# Redesigning a minibinder for a DUF2442 domain-containing protein

The target was a DUF2442 domain-containing protein from Phycisphaerae.

Target sequence: MKSSKRGQNTSDLEVTNISQHGFWLWLNGTEYFLPFARFPWFKDATIAEITDVELLHGHHLHWPRLDVDLSAEMLQDPTKYPLVSK

Starting binder: DRLIELFKELRDLLEGIDEDFYKILERMIRVVESGKEINPANAQSFIFIMNEMKKSMDSPEFKEIMKKAKKEYIKYVAALGIEVVDDN

In silico complex, binder last:
């Protein structure tokens, strides 16, 4: 199976696949899997809401319809950061 | 209210200089002004981007205001029960 390349060399962002368990995100030349178990704010979101995402300053992700903010560093090492309030 | 004032000062310093940072600061202001619940991922993400702004802006004035703003923000989210990691 051949992966589709977007043909971009700059920092870029695209939701590439959505499943019942999470979704895939192309970010800065790498594809990340965001499981709903670790990112629960997406669990009940629509395809339109999940794919409506922007990348600001190469590192900051914002989902305007969901009011979710993530950074690239959190995707690279998600176990390092608290994702739930106490 | 002091947090919002500091964020607005930073936003104004970014106008015409860095549109992405400007847009992020405007969003941070709206989030705090709304009084809405902040999820921990958002709180942590804002810490990362504030540190990036401070490193990227070569202005002692900007860096000083950002230092104060970050301190106030950490206190603000801590009052909401959210702990963030700040290695800077």
């Amino acid at each position: 199976m051949k992966s589709s390349k977007r043909g971009q060399n700059t920092s870029d962002l695209e939701v590439t696949n959505i499943s019942q368990h999470g979704f895939w995100l192309w970010l800065n030349g790498t594809e990340y899997f965001l499981p709903f178990a670790r990112f629960p704010w997406f669990k009940d979101a629509t395809i339109a809401e999940i794919t409506d995402v922007e990348l600001l300053h190469g590192h900051h992700l914002h989902w305007p319809r969901l009011d979710v903010d993530l950074s690239a560093e959190m995707l690279q090492d998600p176990t390092k950061y608290p994702l739930v309030s106490k | 209210d002091r947090l919002i004032e500091l964020f607005k000062e930073l936003r104004d310093l970014l106008e015409g200089i860095d549109e992405d940072f400007y847009k992020i600061l405007e969003r941070m202001i709206r989030v705090v002004e709304s009084g809405k619940e902040i999820n921990p991922a958002n709180a942590q993400s804002f810490i990362f981007i504030m540190n990036e702004m401070k490193k990227s802006m070569d202005s002692p004035e900007f860096k000083e205001i950002m230092k104060k703003a970050k301190k106030e923000y950490i206190k603000y989210v801590a009052a909401l029960g959210i702990e963030v990691v700040d290695d800077n």

All structures and binding effects here were computed, not measured, and may be mistaken.

## 1. S45L

The binder replacement S45L ranked far worse than the starting design, which remained the current lead. S45, in binder helix 3, had hydrogen-bonded to the backbone of target strand residues D69, L70 and S71. With leucine, the binder could not be placed reliably, probably because there was too little room against the strand.

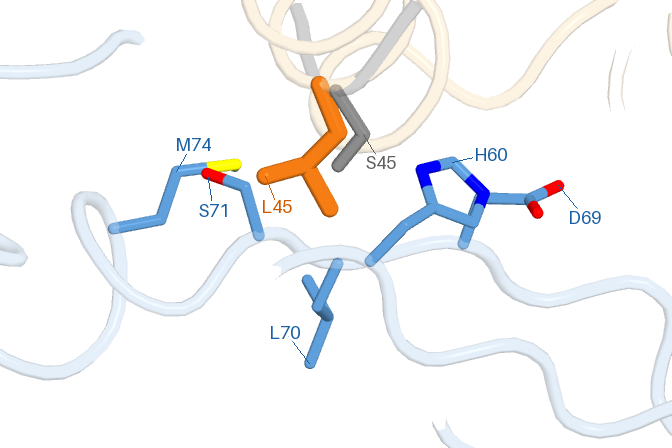
S45L laid onto the earlier design's pose near target D69, L70 and S71, with the old side chain gray, the new one orange and target residues blue. Dashes in these pictures mark polar contacts in a single prediction; the text goes by what most predictions agree on, which may be fewer bonds.

## 2. K36Y and S56Q

Together, K36Y and S56Q ranked far worse, leaving the binder's position uncertain. Neither loop residue K36 nor S56 in helix 3 had touched the target consistently, so the contacts offered no explanation.

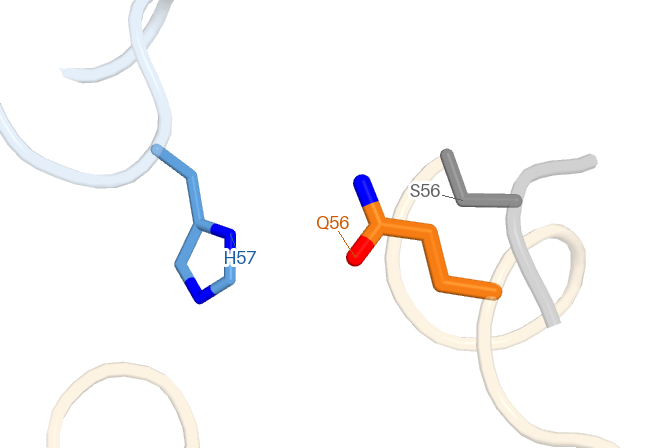
S56Q with target H57.

## 3. F48I

F48I was predicted to bind much more tightly and became the current lead. In helix 3, phenylalanine had lain against target S71, E73, M74 and Y81; isoleucine kept all but E73. The smaller hydrophobic group may have let the helix settle better, as binder Q44 now reached target L83. Binder S45 lost its hydrogen bonds to target L70 and S71.

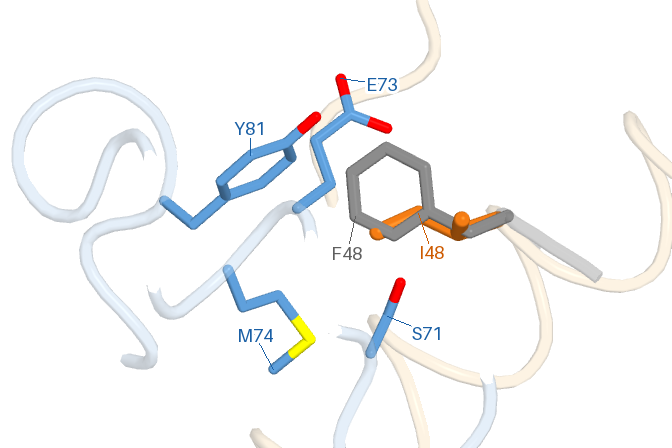
F48I among target S71, E73, M74 and Y81.

## 4. F21N

With F21N, the variant ranked far below the current lead. The phenylalanine in helix 2 had rested against target loop residue H57, which asparagine only grazed. Binder D18 and D20 also lost interactions with H57, suggesting that the ring supported this whole patch.

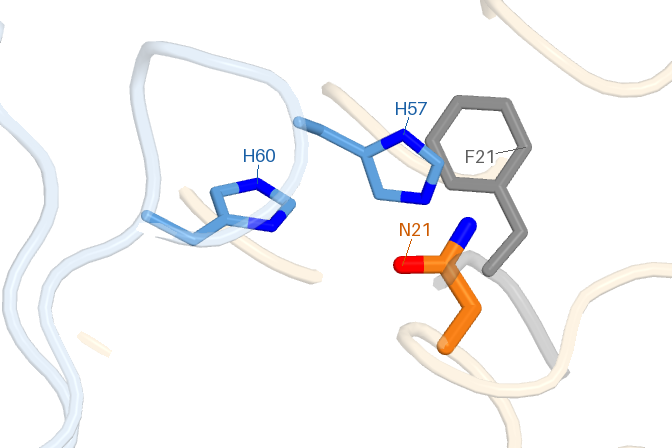
F21N beside target H57 and H60.

## 5. R27G and N42E

The pair R27G and N42E ranked worse. R27 in helix 2 had hydrogen-bonded to target H62 and formed salt bridges with D67 and D69; glycine merely brushed D67. N42 in helix 3 had hydrogen-bonded to the backbone of those aspartates, whereas glutamate lay against target W41. New salt bridges from binder K23 and R30 apparently did not compensate.

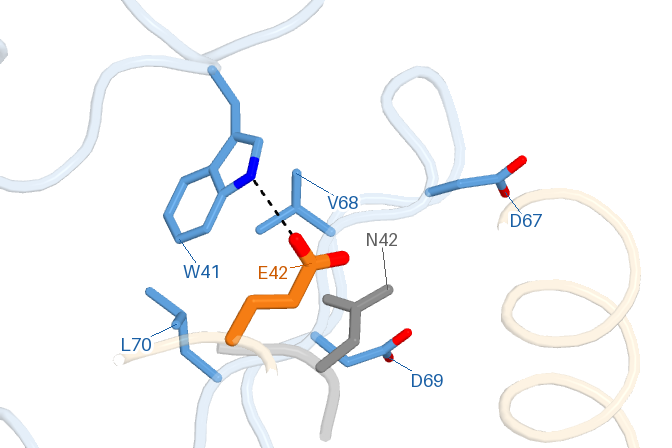
N42E with target W41 and D67 through L70.

## 6. I48H and I82Q

Predicted binding was much weaker with I48H and I82Q. Histidine kept the isoleucine's neighbours and added hydrogen bonds to target S71 and E73, while loop position 82 lost its faint contact with target V84 and S85. A polar ring may have suited the surface of target M74 and Y81 poorly, though neither replacement was tested alone.

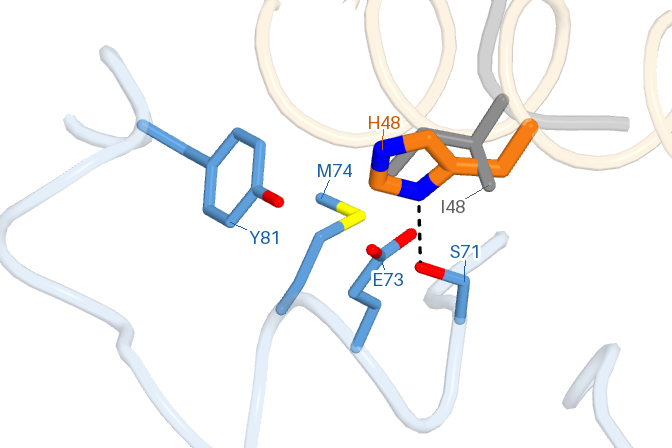
I48H among target S71, E73, M74 and Y81.

## 7. D20Q and S45A

Combining D20Q with S45A gave a variant that ranked better and took over as the current lead. Glutamine in helix 2 kept the contact with target L56 and the hydrogen bond to the H57 backbone. Alanine sat against target D69 and L70, as serine had, and binder K23 gained a salt bridge to target E54. Shedding a negative charge near an acidic surface may have helped, as may dropping a hydroxyl that no longer bonded to the target.

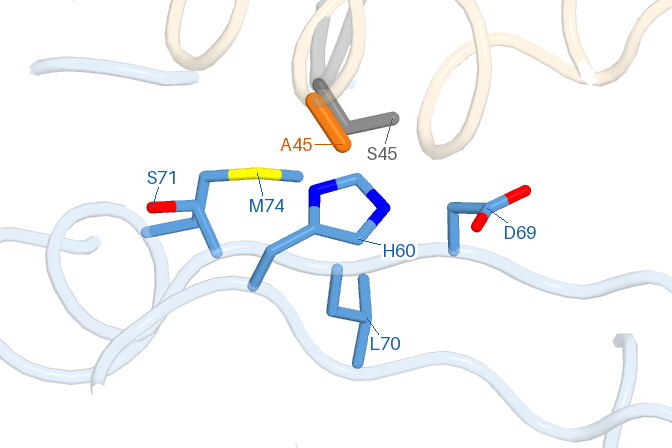
S45A against target D69, L70 and S71.

## 8. V85M

V85M left the ranking about the same and was not kept. Valine, in the binder's C-terminal tail, had touched target K80 and Y81, and methionine retained only Y81. The longer side chain offered no evident advantage.

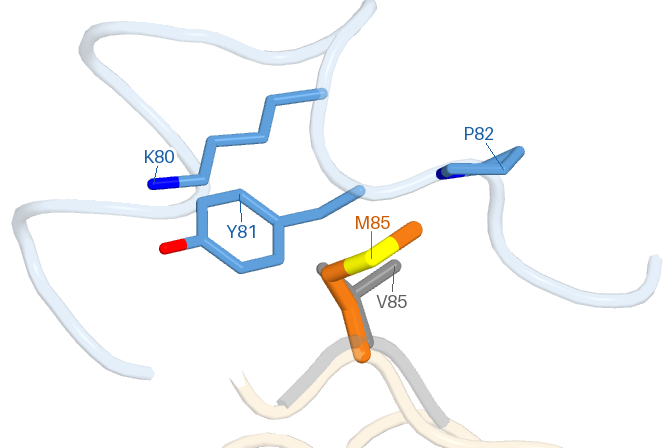
V85M near target K80, Y81 and P82.

## 9. P40H

Predicted binding hardly changed with P40H, so proline stayed. At the start of helix 3, it had met target loop residues L83, V84 and S85. Histidine gave up S85 but hydrogen-bonded to the V84 backbone, while the backbone bond between binder G81 and target K86 disappeared. Gains and losses may have cancelled.

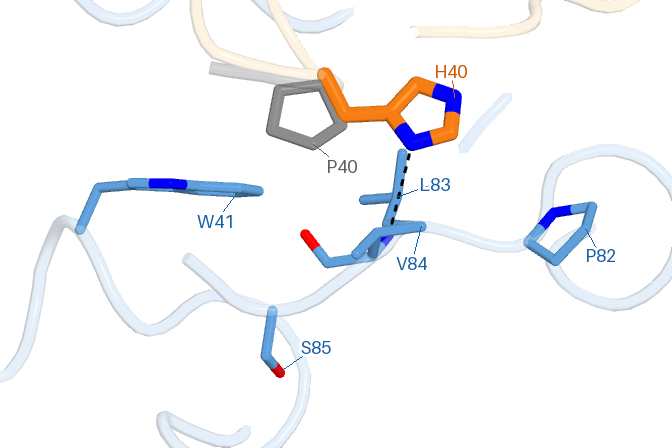
P40H with target W41 and P82 through S85.

## 10. R27T and A45R

The variant carrying R27T and A45R ranked far worse and had no dependable binding geometry. Threonine was presumably too short and neutral to replace arginine at target H62, D67 and D69. Arginine at 45 put bulk where alanine had fitted against target D69 and L70. Either could have been responsible.

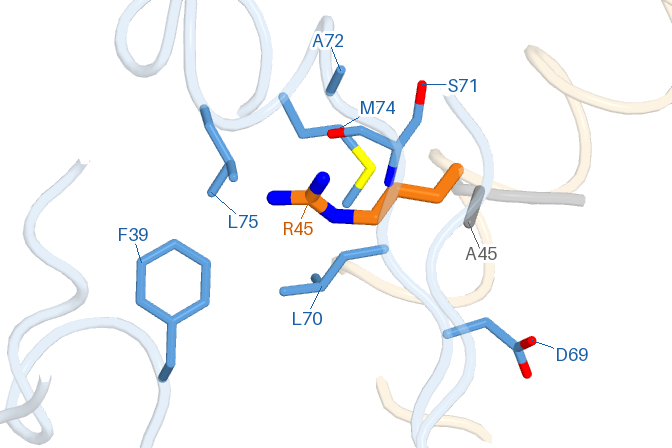
A45R laid onto the earlier design's pose near target D69, L70, S71 and M74.

## 11. N42E

On its own, N42E was predicted to bind more weakly. Asparagine's hydrogen bonds to the backbone of target D67 and D69 vanished, and the new carboxylate sat close to that of D69. Lost bonding and charge repulsion probably both contributed.

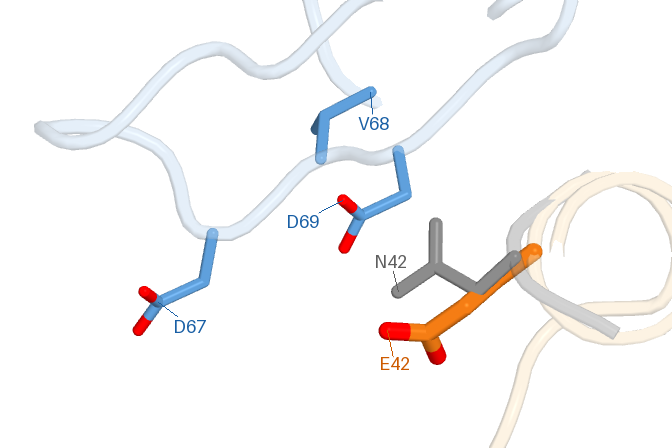
N42E beside target D67, V68 and D69.

## 12. N39D

N39D ranked worse than the current lead. Both side chains, in the loop before helix 3, lay against target W41, so no lost contact explained the result. The added negative charge may have been unwelcome in the neighbourhood of target D67.

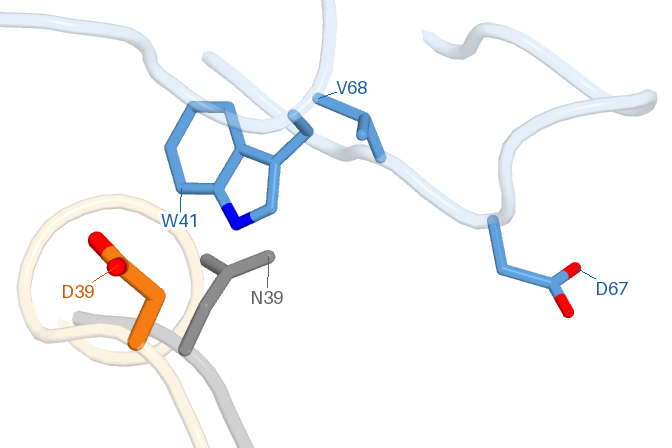
N39D with target W41, D67 and V68.

## 13. D87E

D87E made no appreciable difference to the ranking, and aspartate was retained. Either acid in the binder's tail formed a salt bridge with target K80. Glutamate also lay along the lysine, but its extra length seemed to matter little.

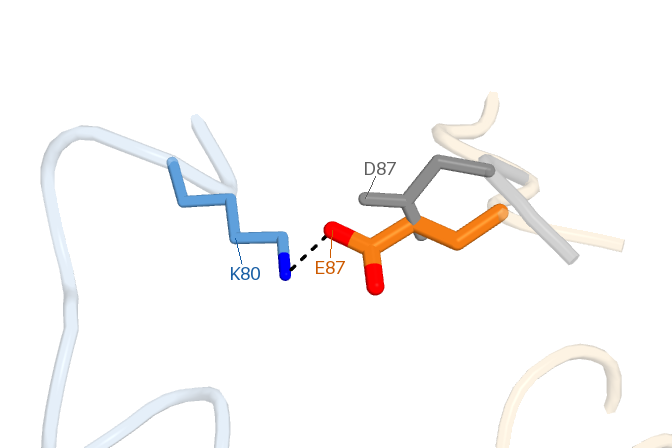
D87E next to target K80.

## 14. Q44G

Q44G was predicted to bind far more weakly. Glutamine had extended from helix 3 to target M74, Y81 and L83, whereas glycine scarcely reached M74. The replacement probably left this largely hydrophobic patch uncovered and may also have loosened the helix.

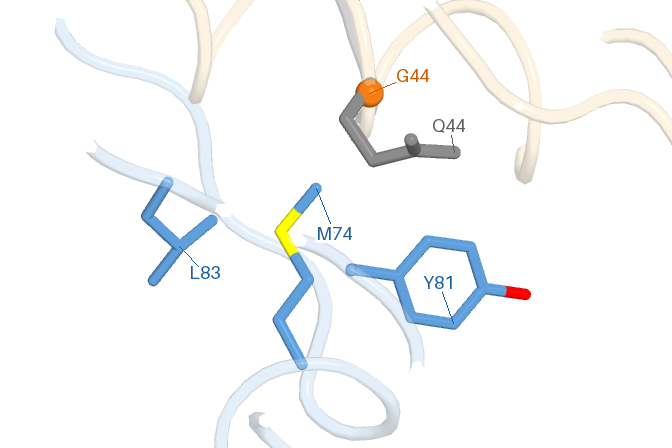
Q44G facing target M74, Y81 and L83.

## 15. N42P

The ranking was far worse for N42P. Proline touched target W41 but lost asparagine's contacts with V68 and D69 and its hydrogen bonds to the strand backbone. Like glutamate, it lacked a side-chain donor, and its ring may additionally have strained helix 3.

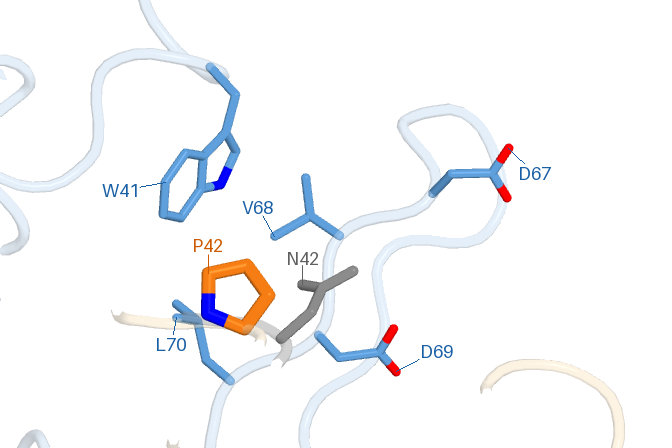
N42P with target W41 and D67 through L70.

## 16. R27Q

R27Q alone ranked far worse, and no trustworthy arrangement of the complex emerged. Glutamine could donate hydrogen bonds but lacked the reach and charge with which arginine had engaged target H62, D67 and D69. Every variant without this arginine fared worse, although the contacts did not explain why the one with glycine suffered less.

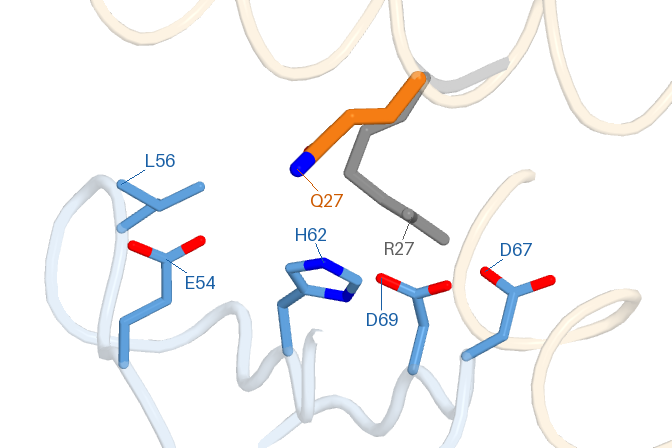
R27Q laid onto the earlier design's pose near target H62, D67 and D69.

## 17. E52Y

E52Y was predicted to bind more tightly and became the current lead. Glutamate in helix 3 had touched target H59; tyrosine reached both H59 and H57. Its broad ring probably covered the histidines better, and it removed another negative charge from the binder.

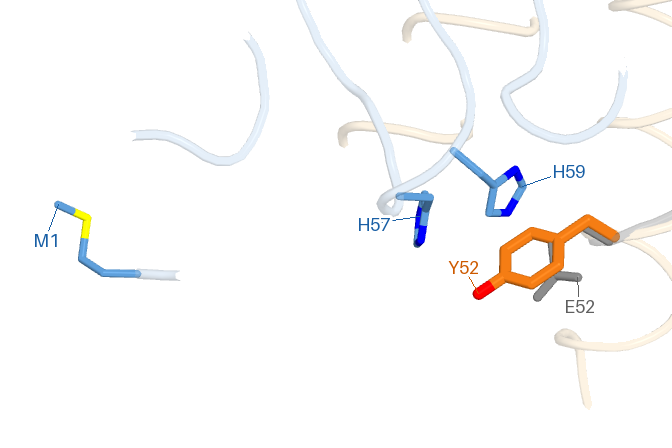
E52Y with target M1, H57 and H59.

## 18. F46Y

F46Y ranked about level with the current lead and was not adopted. Phenylalanine in helix 3 had contacted target H60 and D69. Tyrosine hydrogen-bonded to D69 but left H60, and binder R27 lost its salt bridge to target D67, perhaps offsetting the new bond.

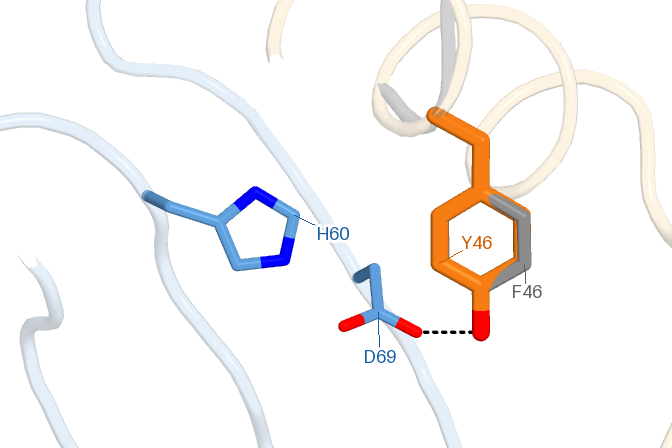
F46Y beside target H60 and D69.

## The final design

The best design was variant 17, carrying D20Q, S45A, F48I and E52Y. It ranked far better than the start, and its interface was modelled with confidence.

Final binder: DRLIELFKELRDLLEGIDEQFYKILERMIRVVESGKEINPANAQAFIIIMNYMKKSMDSPEFKEIMKKAKKEYIKYVAALGIEVVDDN

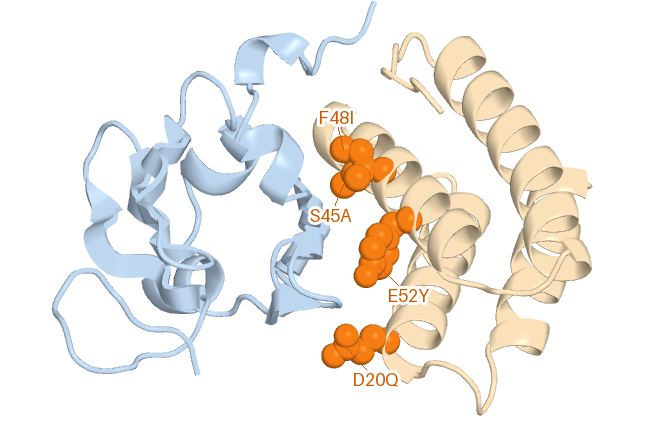
The final complex, with the target pale blue, the binder pale orange and side chains that differ from the start as orange spheres.

## What this target wants

Along the target strand from D67 to S71, the predictions favored a long, positive arginine at binder position 27 to pair with the aspartates, and asparagine at 42 to bond to the backbone. Position 45 appeared to need a small side chain, with alanine or serine accommodated and bulk best avoided.

At target M74, Y81 and L83, they favored compact, hydrophobic isoleucine at binder position 48 and a side chain with glutamine's reach at 44. Around target H57 and H59, aromatic rings did best, with phenylalanine at binder position 21 and tyrosine at 52.

Binder positions 40, 46, 85 and 87 tolerated the replacements tried, and either acid at 87 paired with target K80. The predictions argued against acids at 39 or 42, proline at 42 and glycine at 44. New hydrogen bonds at 40, 46 and 48 came with no improvement, so the better prospect lay in preserving the polar anchors and refining the fit around them.